# Designing a minibinder for a CBS domain-containing protein

A tryptophan sits on a loop of this target, a CBS domain-containing protein from Pseudomonadota, at a site it shares with phenylalanines and acidic side chains. The binder is a helical miniprotein of 67 residues. The structures here are all models, so read every effect on binding as a prediction and not a measurement.

Target sequence: MHRINEIMSRDVVHVAPSDSIRHAAELMARFDVGALPVCRDIRLIGMITDRDIAVRAVSAGKTPDTKVHEVASGPIEWCFDDDQIDDVQTFMADAQLRRMPVVDHDKRLVGMLSIGDLATRTDGPSRDEVANTLESVSQPRRS

Starting binder: MSWEEEFEREFEEFVEEVLEVIELYKSGQISEISFRFYMNNAIRFFRYWLADFLKDVAREELEEVLR

Structure prediction before any mutation:
């Protein structure tokens, strides 16, 4: 049995709703990510993406001092740290998500899950087996 | 904050999330798979919160009765 807390990344960068979109963009650049969780007192309340900034702020003439809460989007794609990996993988594939915030039962942000985490961190002893399965399913058909 | 006010706030948040998910599904913006996942998230979070909340309220009331 494999749960999300066994493979998730625990080093989570997040922003507050009152932070500027300049600050969010700087963090995205610094950590090479396209999306950041938005938290109030560590409780997950939303997500902000580089697309949100471009489409909802820059295109509307908003300044870099614009607050995250004015730009962030919902509903939030998130999972519990005790969800089963297979269930979350199915959802991420269906929703075409590359990253997802992970929360505890109090909806506090405890981690971040990526497609890379699913591919490389799904096991200790059976890592090669899972990687071969994912590679097999994900490969385009040879012409 | 009274326990009633706390409950009303959490319940309103839960209802708002559920209604938003339903609207997204009805408008074709999310698939049935995503709808079930979002709905399960919202329901599970509220159930976890409610269980702990009611346990705390009941413990407090029992302790007052037994004093």
């Amino acid at each position: 049995m494999h749960r999300i807390n066994e493979i998730m990344s625990r080093d989570v960068v997040h922003v507050a709703p009152s932070d500027s979109i300049r600050h969010a963009a700087e963090l995205m650049a610094r950590f090479d990510v396209g999306a950041l969780p938005v938290c109030r007192d560590i409780r997950l309340i939303g997500m902000i993406t580089d697309r949100d900034i471009a489409v909802r702020a820059v295109s509307a003439g908003k300044t870099p001092d614009t607050k995250v809460h004015e730009v962030a989007s919902g509903p939030i794609e998130w999972c519990f740290d005790d969800d089963q990996i297979d269930d979350v993988q199915t959802f991420m594939a269906d929703a075409q998500l590359r990253r997802m915030p992970v929360v505890d039962h109090d909806k506090r942000l405890v981690g971040m899950l990526s497609i890379g985490d699913l591919a490389t961190r799904t096991d200790g002893p059976s890592r090669d087996e899972v990687a071969n399965t994912l590679e097999s399913v994900s490969q385009p058909r040879r012409s | 904050m009274s326990w009633e006010e706390e409950f009303e706030r959490e319940f309103e948040e839960f209802v708002e999330e559920v209604l938003e998910v339903i609207e997204l599904y009805k408008s074709g913006q999310i698939s049935e798979i995503s709808f079930r996942f979002y709905m399960n998230n919202a329901i599970r979070f509220f159930r976890y919160w409610l269980a702990d909340f009611l346990k705390d309220v009941a413990r407090e009331e029992l302790e007052e009765v037994l004093r």

Each candidate is built from the incumbent, the best design so far, and compared with it. The binder's second helix runs along the site and holds every changed position unless another location is given.

## Candidate 1

The binder's Ser34 hydrogen-bonds to the target's Asp94, and its Tyr38 to Glu77; both touch Phe91. Tyr48 rests against the target's Phe80 and His105. What do S34M, Y38M and Y48Q do together?

Binding is predicted to be far weaker, and no reliable bound structure emerges. Losing hydroxyl groups and aromatic rings could explain this, but no change can be singled out.

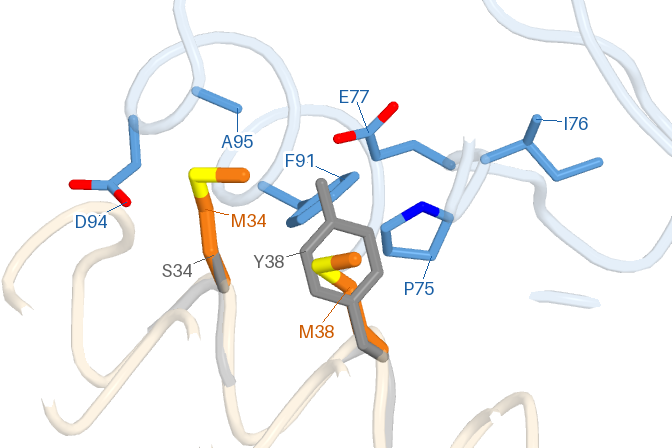
S34M and Y38M near Glu77, Phe91 and Asp94, with old side chains gray, new ones orange and target residues blue. These views use one predicted model apiece and draw its polar contacts as dashes; the text counts only contacts that most of the models share.

## Candidate 2

The binder's Asn41 lies against the target's Trp78 and hydrogen-bonds to its backbone. Phe45 touches the target's Arg43, His105, Asp106 and Lys107, while Tyr48 meets Phe80 and His105. How does the combination N41S, F45Y and Y48K fare?

The modelled interface deteriorates badly, leaving the binder's placement uncertain. Serine may be too short to reach the backbone, though the other changes could matter as much.

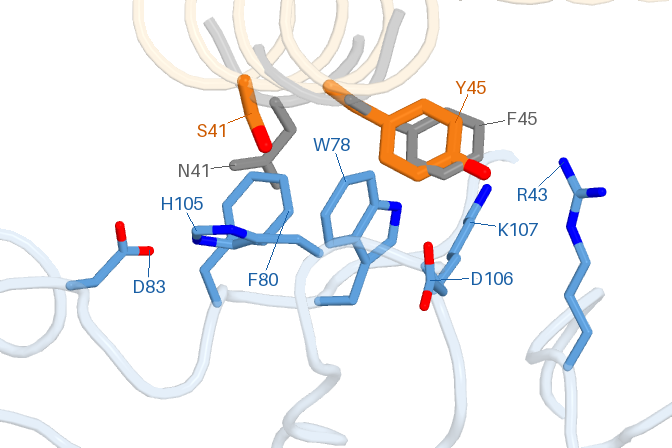
F45Y and N41S, overlaid on the earlier pose, near the target's Trp78, Phe80 and His105.

## Candidate 3

On the binder's first helix, Glu13 forms a salt bridge with the target's Arg43, and Leu24 touches Pro75. What if E13A and L24R accompany Y48E, which replaces the ring beside the target's Phe80 and His105?

The changes are expected to hurt. The model offers no dependable contacts, but a glutamate at 48 might be repelled by the target's nearby Asp82.

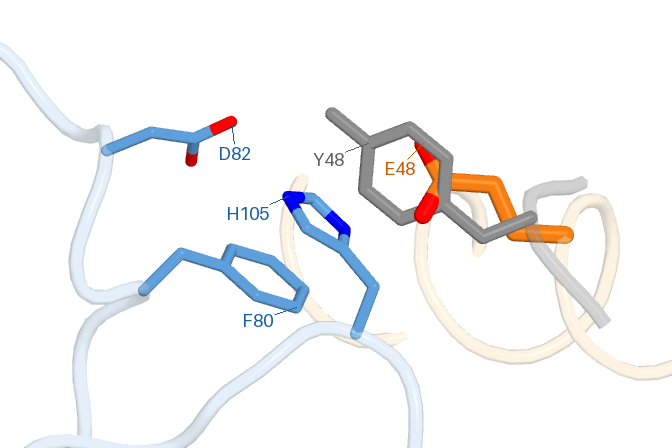
Y48E beside the target's Phe80, Asp82 and His105.

## Candidate 4

The binder's Arg44 leans on the target's Phe80 and forms salt bridges with Asp82 and Asp83. Does R44K make a difference?

Predicted binding is essentially unchanged, so the starting design stays. Lysine keeps the contacts with Phe80 and Asp83 but not Asp82, and the binder's Phe45 loses the target's Arg43. Either long, positive side chain seems to suit this acidic spot.

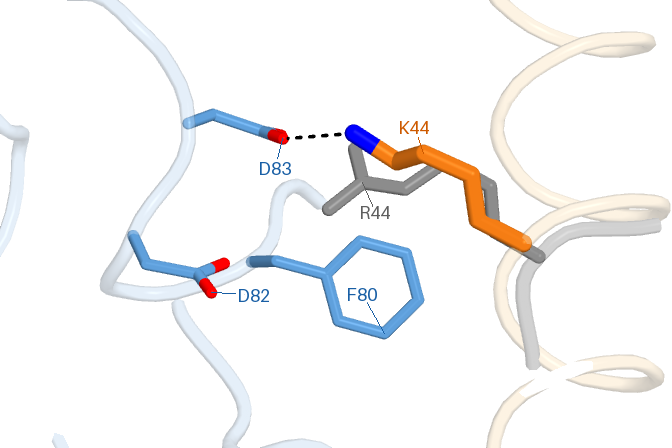
R44K with the target's Phe80, Asp82 and Asp83.

## Candidate 5

Asn41 holds the target's Trp78 backbone, and Phe45 covers Arg43 and the stretch from His105 to Lys107. What comes of N41R with F45T?

This candidate is predicted to bind more tightly and becomes the incumbent. Arg41 hydrogen-bonds to the backbone of the target's Ile76 and Trp78 and lies against Trp78 and Phe80, which Thr45 only grazes. The binder's Glu10 and Glu13 lose their salt bridges to Arg43, and Tyr38 its hydrogen bond to Glu77. Arginine's wider grip on the loop may outweigh these losses, although the changes are not separated here.

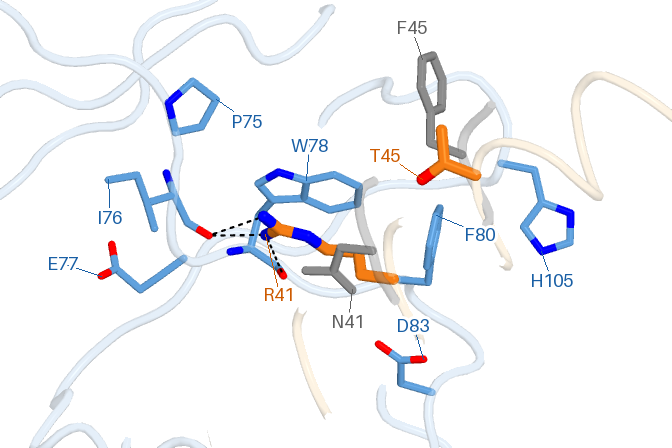
N41R and F45T near the target's Ile76, Trp78 and Phe80.

## Candidate 6

Arg44 pairs with the target's Asp82 and Asp83, and Tyr48, beside Phe80, now hydrogen-bonds to His105. How do R44H and Y48M affect binding?

They are predicted to impair it severely, and the binder finds no convincing position. Histidine is shorter than arginine and mostly uncharged, and methionine lacks the hydroxyl, so both polar attachments are probably lost.

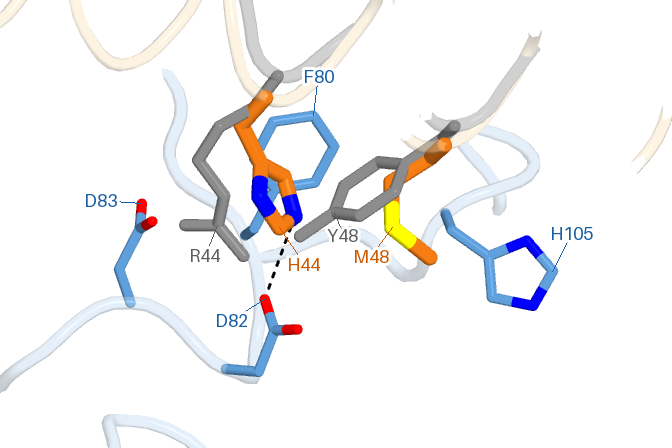
R44H and Y48M by the target's Phe80, Asp82, Asp83 and His105.

## Candidate 7

Ser34 hydrogen-bonds to the target's Asp94, while Phe37 nestles against Cys79 and Phe91. What follows from S34E and F37S?

The modelled interaction gets much weaker, with no trustworthy arrangement of the chains. Glutamate could repel Asp94, and serine would leave a hydrophobic patch uncovered; either might suffice.

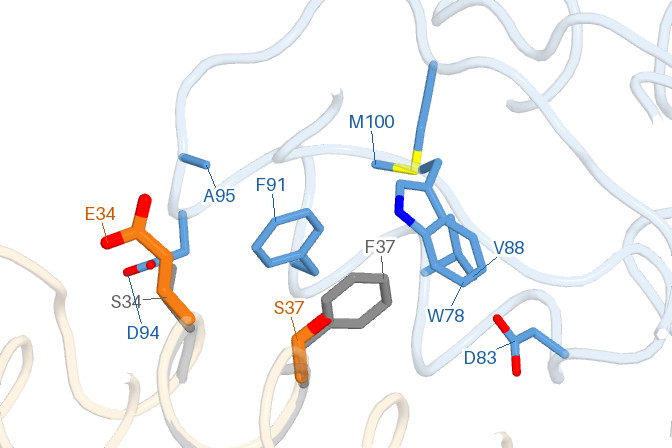
F37S and S34E, overlaid on the earlier pose, near the target's Phe91, Asp94 and Met100.

## Candidate 8

Ile33 touches the target's Thr90 and Asp94, and Tyr48 engages Phe80 and His105. What happens when I33V and Y48A shorten both?

The binder is predicted to bind more weakly. Val33 keeps the same partners, whereas Ala48 merely touches His105, losing the hydrogen bond and Phe80. Tyr38 regains its bond to the target's Glu77, but Arg41 loses its bond to Ile76. The missing ring is the likelier cause, though it is not tested alone.

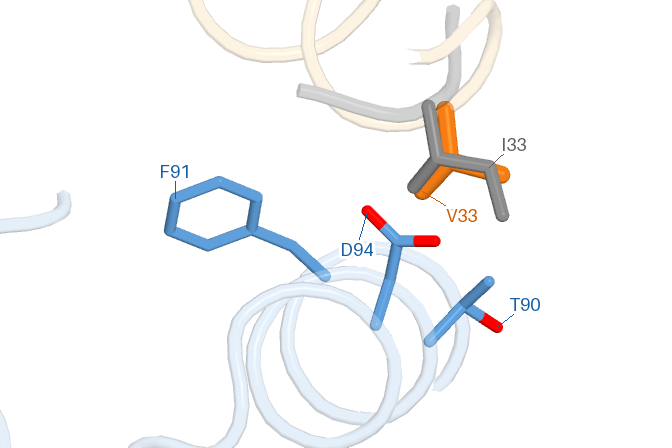
I33V against the target's Thr90, Phe91 and Asp94.

## Candidate 9

With Ile33 still against the target's Thr90 and Asp94, and Tyr48 against Phe80 and His105, how does the pair I33E and Y48S do?

It is expected to hurt greatly, and the predicted complex is too uncertain to interpret. Plausibly, glutamate puts a like charge beside Asp94, while serine offers a hydroxyl without tyrosine's reach.

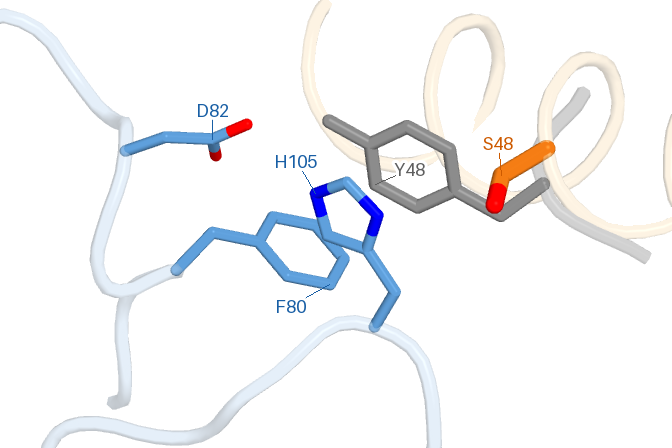
Y48S, overlaid on the earlier pose, near the target's Phe80, Asp82 and His105.

## Candidate 10

Arg41 bonds to the target's loop backbone and rests on Trp78 and Phe80. What does R41W do among these rings?

The modelled interface deteriorates sharply, and no credible binding geometry remains. Aromatic neighbors are evidently not enough: a rigid indole probably cannot reach the backbone as flexible arginine does.

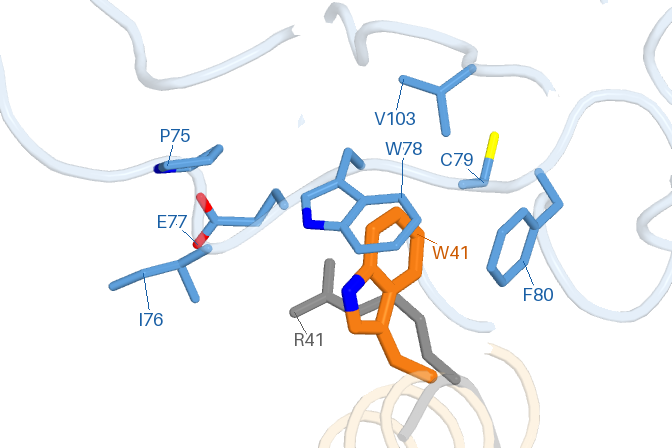
R41W, overlaid on the earlier pose, by the target's Ile76, Trp78 and Phe80.

## Candidate 11

Ser34 bonds to the target's Asp94, Arg44 to Asp82 and Asp83, and Tyr48 to His105. What is the effect of S34K, R44Y and Y48T?

Much weaker binding is predicted, without a settled placement. Lysine might complement Asp94, but any benefit could be swamped by removing the charge at 44 and the ring at 48.

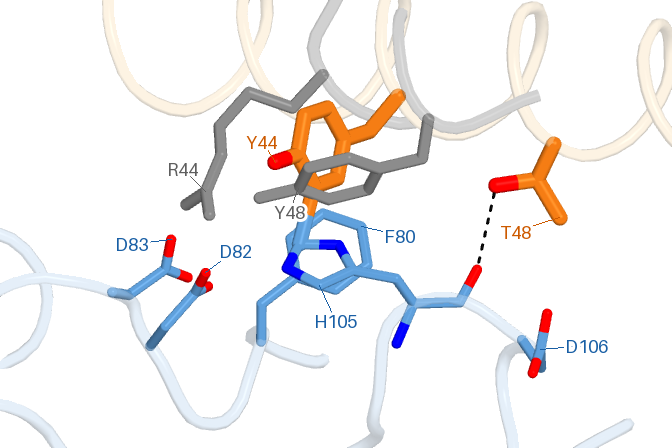
R44Y and Y48T near the target's Phe80, Asp82, Asp83 and His105.

## Candidate 12

Arg41 reaches the backbone of the target's Ile76 and Trp78 and also touches Phe80. How does R41K, which keeps the charge, compare?

The modelled interaction gets weaker. Lys41 retains its hold on Trp78 but loses Ile76 and Phe80, and renewed contact between Tyr38 and the target's Glu77 does not compensate. Arginine's broad, flat tip appears to contribute something beyond charge.

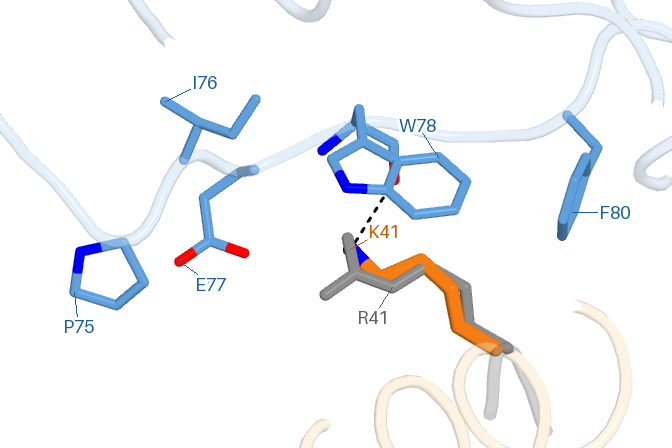
R41K alongside the target's Ile76, Trp78 and Phe80.

## Candidate 13

Ser34 touches the target's Phe91 and hydrogen-bonds to Asp94. What does the longer side chain of S34Q bring?

The change is predicted to improve binding and joins the incumbent. Gln34 has the same partners, and Tyr38 recovers its hydrogen bond to the target's Glu77. That bond also returns in candidates 8 and 12, so the contacts do not fully explain the gain. Glutamine may simply span the gap more comfortably.

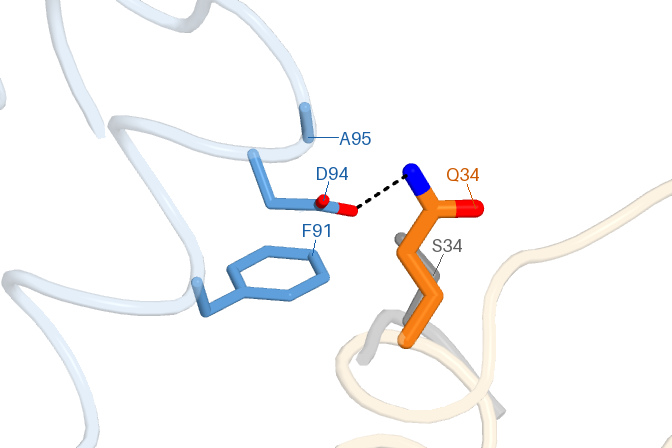
S34Q with the target's Phe91, Asp94 and Ala95.

## Candidate 14

Ser31, in the binder's loop, hydrogen-bonds to the target's Asp94. Arg44 pairs with Asp82 and Asp83, and Asp52 sits near the like-charged Asp106. How do S31T, R44K and D52S play out?

The modelled interface improves, and all three are carried forward. Thr31 keeps the hydrogen bond and adds packing against Asp94, Lys44 preserves the salt bridges and Phe80 contact, and Ser52 has no lasting partner. Arg41 settles against the target's Phe80, while Tyr48 shifts its hydrogen bond from His105 to Asp82. Since R44K alone makes little difference earlier, added packing or relieved repulsion may be responsible.

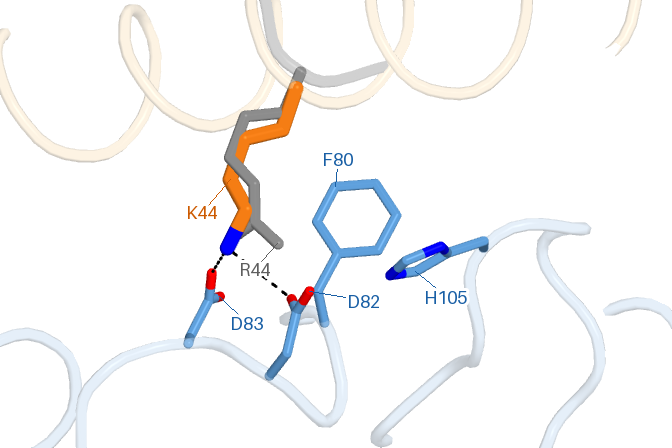
R44K near the target's Phe80, Asp82, Asp83 and His105.

## Candidate 15

Gln34 lies on the target's Phe91 and hydrogen-bonds to Asp94. What does Q34Y do?

It is predicted to impair binding. Tyr34 touches Phe91, Asp94 and Ala95 but makes no hydrogen bond. Ile33, Asn40 and Arg41 gain contacts with the target's Phe91, Asp83 and Glu77, respectively, while Thr31 loses its packing on Asp94 and Arg41 leaves Phe80. The bond to Asp94, which serine and glutamine both supply, seems worth more than bulk.

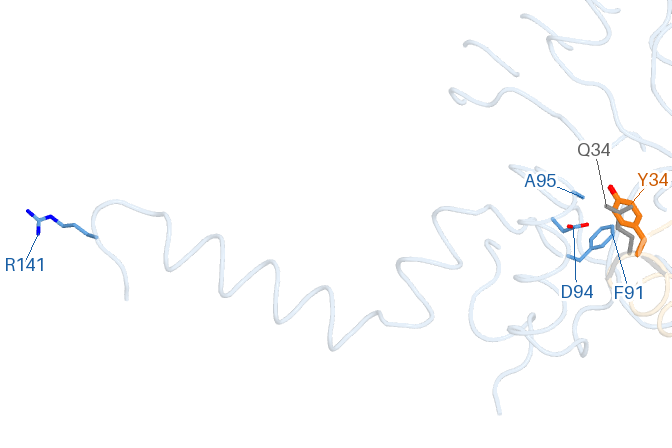
Q34Y beside the target's Phe91, Asp94 and Ala95.

## Candidate 16

Phe37 fits against the target's Cys79, Phe91 and Met100. How does the binder respond to F37A?

It is predicted to bind far more weakly. Ala37 reaches only Phe91, and Arg41 trades the target's Phe80 for a salt bridge with Glu77. This lone change suggests that the ring is a hydrophobic anchor.

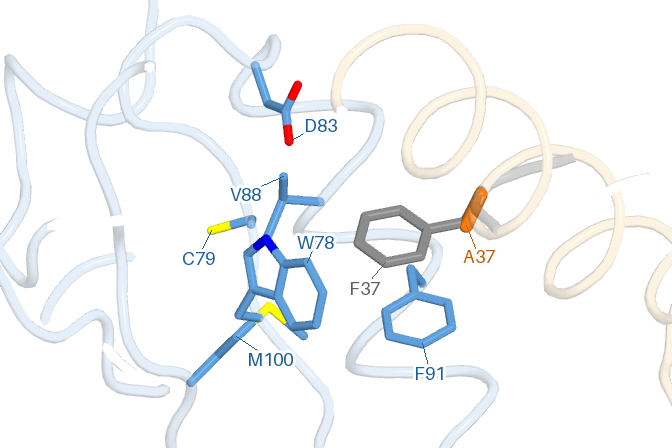
F37A facing the target's Cys79, Phe91 and Met100.

## Candidate 17

Arg41 grips the target's Trp78 and Phe80, and Lys44 pairs with Asp82 and Asp83. What happens with the neutral replacements R41Q and K44T?

The modelled interaction gets much weaker. Gln41 holds Trp78 but not Phe80, and Thr44 touches Phe80 without salt bridges. Phe37 slips from the target's Cys79 to Val88, and Tyr48 loses Phe80 and Asp82. Shorter, uncharged side chains apparently loosen their neighbors too.

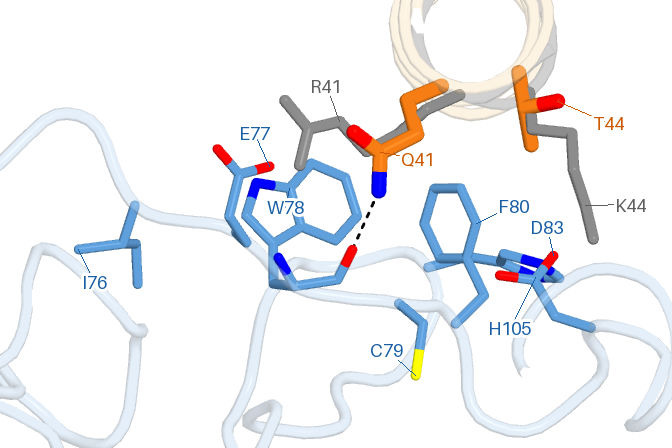
R41Q and K44T near the target's Trp78, Phe80 and Asp83.

## Candidate 18

Tyr38 bonds to the target's Glu77 and touches Phe91; Tyr48 bonds to Asp82 and touches Phe80 and His105. Where do Y38D and Y48F lead?

They are expected to hurt considerably. Asp38 only brushes the target's Trp78, and Phe48 has no stable contact. Repulsion from Glu77 may displace the binder, so this says little about the hydroxyl at 48 alone.

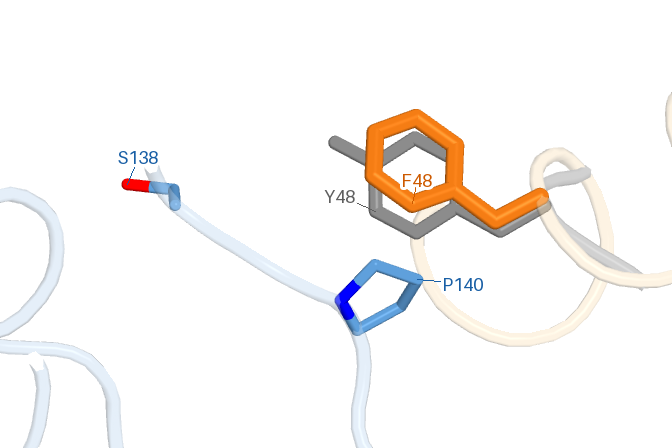
Y48F, with the old binder overlaid on the new pose, near the target's Ser138 and Pro140.

## Candidate 19

Lys44 and Tyr48 both touch the target's Phe80 and bond to Asp82, with Lys44 also reaching Asp83. What results from K44S and Y48M?

The modelled interface deteriorates markedly. Ser44 keeps only Phe80, and Met48 only His105. Leaving the target's aspartates without these partners is the probable reason.

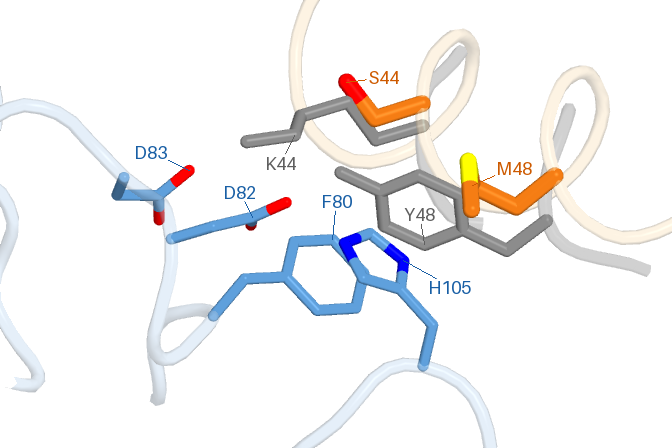
Y48M and K44S by the target's Phe80, Asp82, Asp83 and His105.

## What this target wants

The best design is candidate 14, carrying S31T, S34Q, N41R, R44K, F45T and D52S. Its interface is modelled with confidence, and it is predicted to bind far more tightly than the start.

Final binder: MSWEEEFEREFEEFVEEVLEVIELYKSGQITEIQFRFYMNRAIKTFRYWLASFLKDVAREELEEVLR

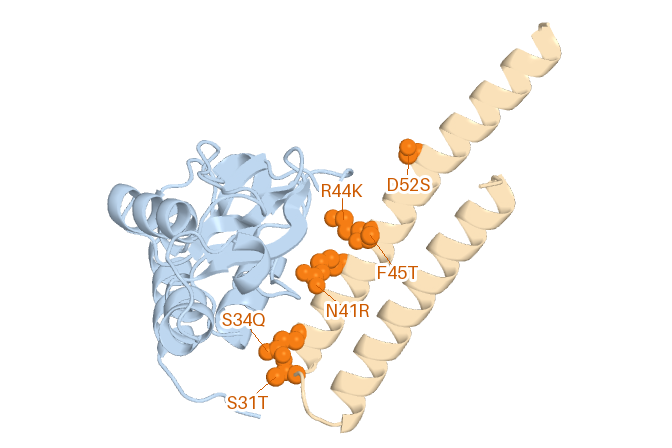
The final complex, with the target pale blue, the binder pale orange and side chains that differ from the start as orange spheres.

The predictions favor a helix with a large hydrophobic side chain, here phenylalanine, at 37, against the target's Cys79, Phe91 and Met100. They prefer arginine at 41, bonded to the Trp78 backbone and lying on Trp78 and Phe80, and either lysine or arginine at 44, facing Asp82 and Asp83. Around the target's Asp94, they favor hydrogen-bonding residues, glutamine at 34 and threonine at 31, with hydrophobic Ile33 alongside.

Tyrosines at 38 and 48 look worth keeping, since they combine packing with hydrogen bonds to the target's Glu77 and Asp82, though neither is changed alone. The binder's Phe45 and the first helix's salt bridges to the target's Arg43 appear dispensable when Arg41 is present.

The models argue against shrinking position 37, putting bulky rings at 34 or 41, and, less directly, removing the positive charge at 44 or placing acidic side chains opposite the target's aspartates and glutamate.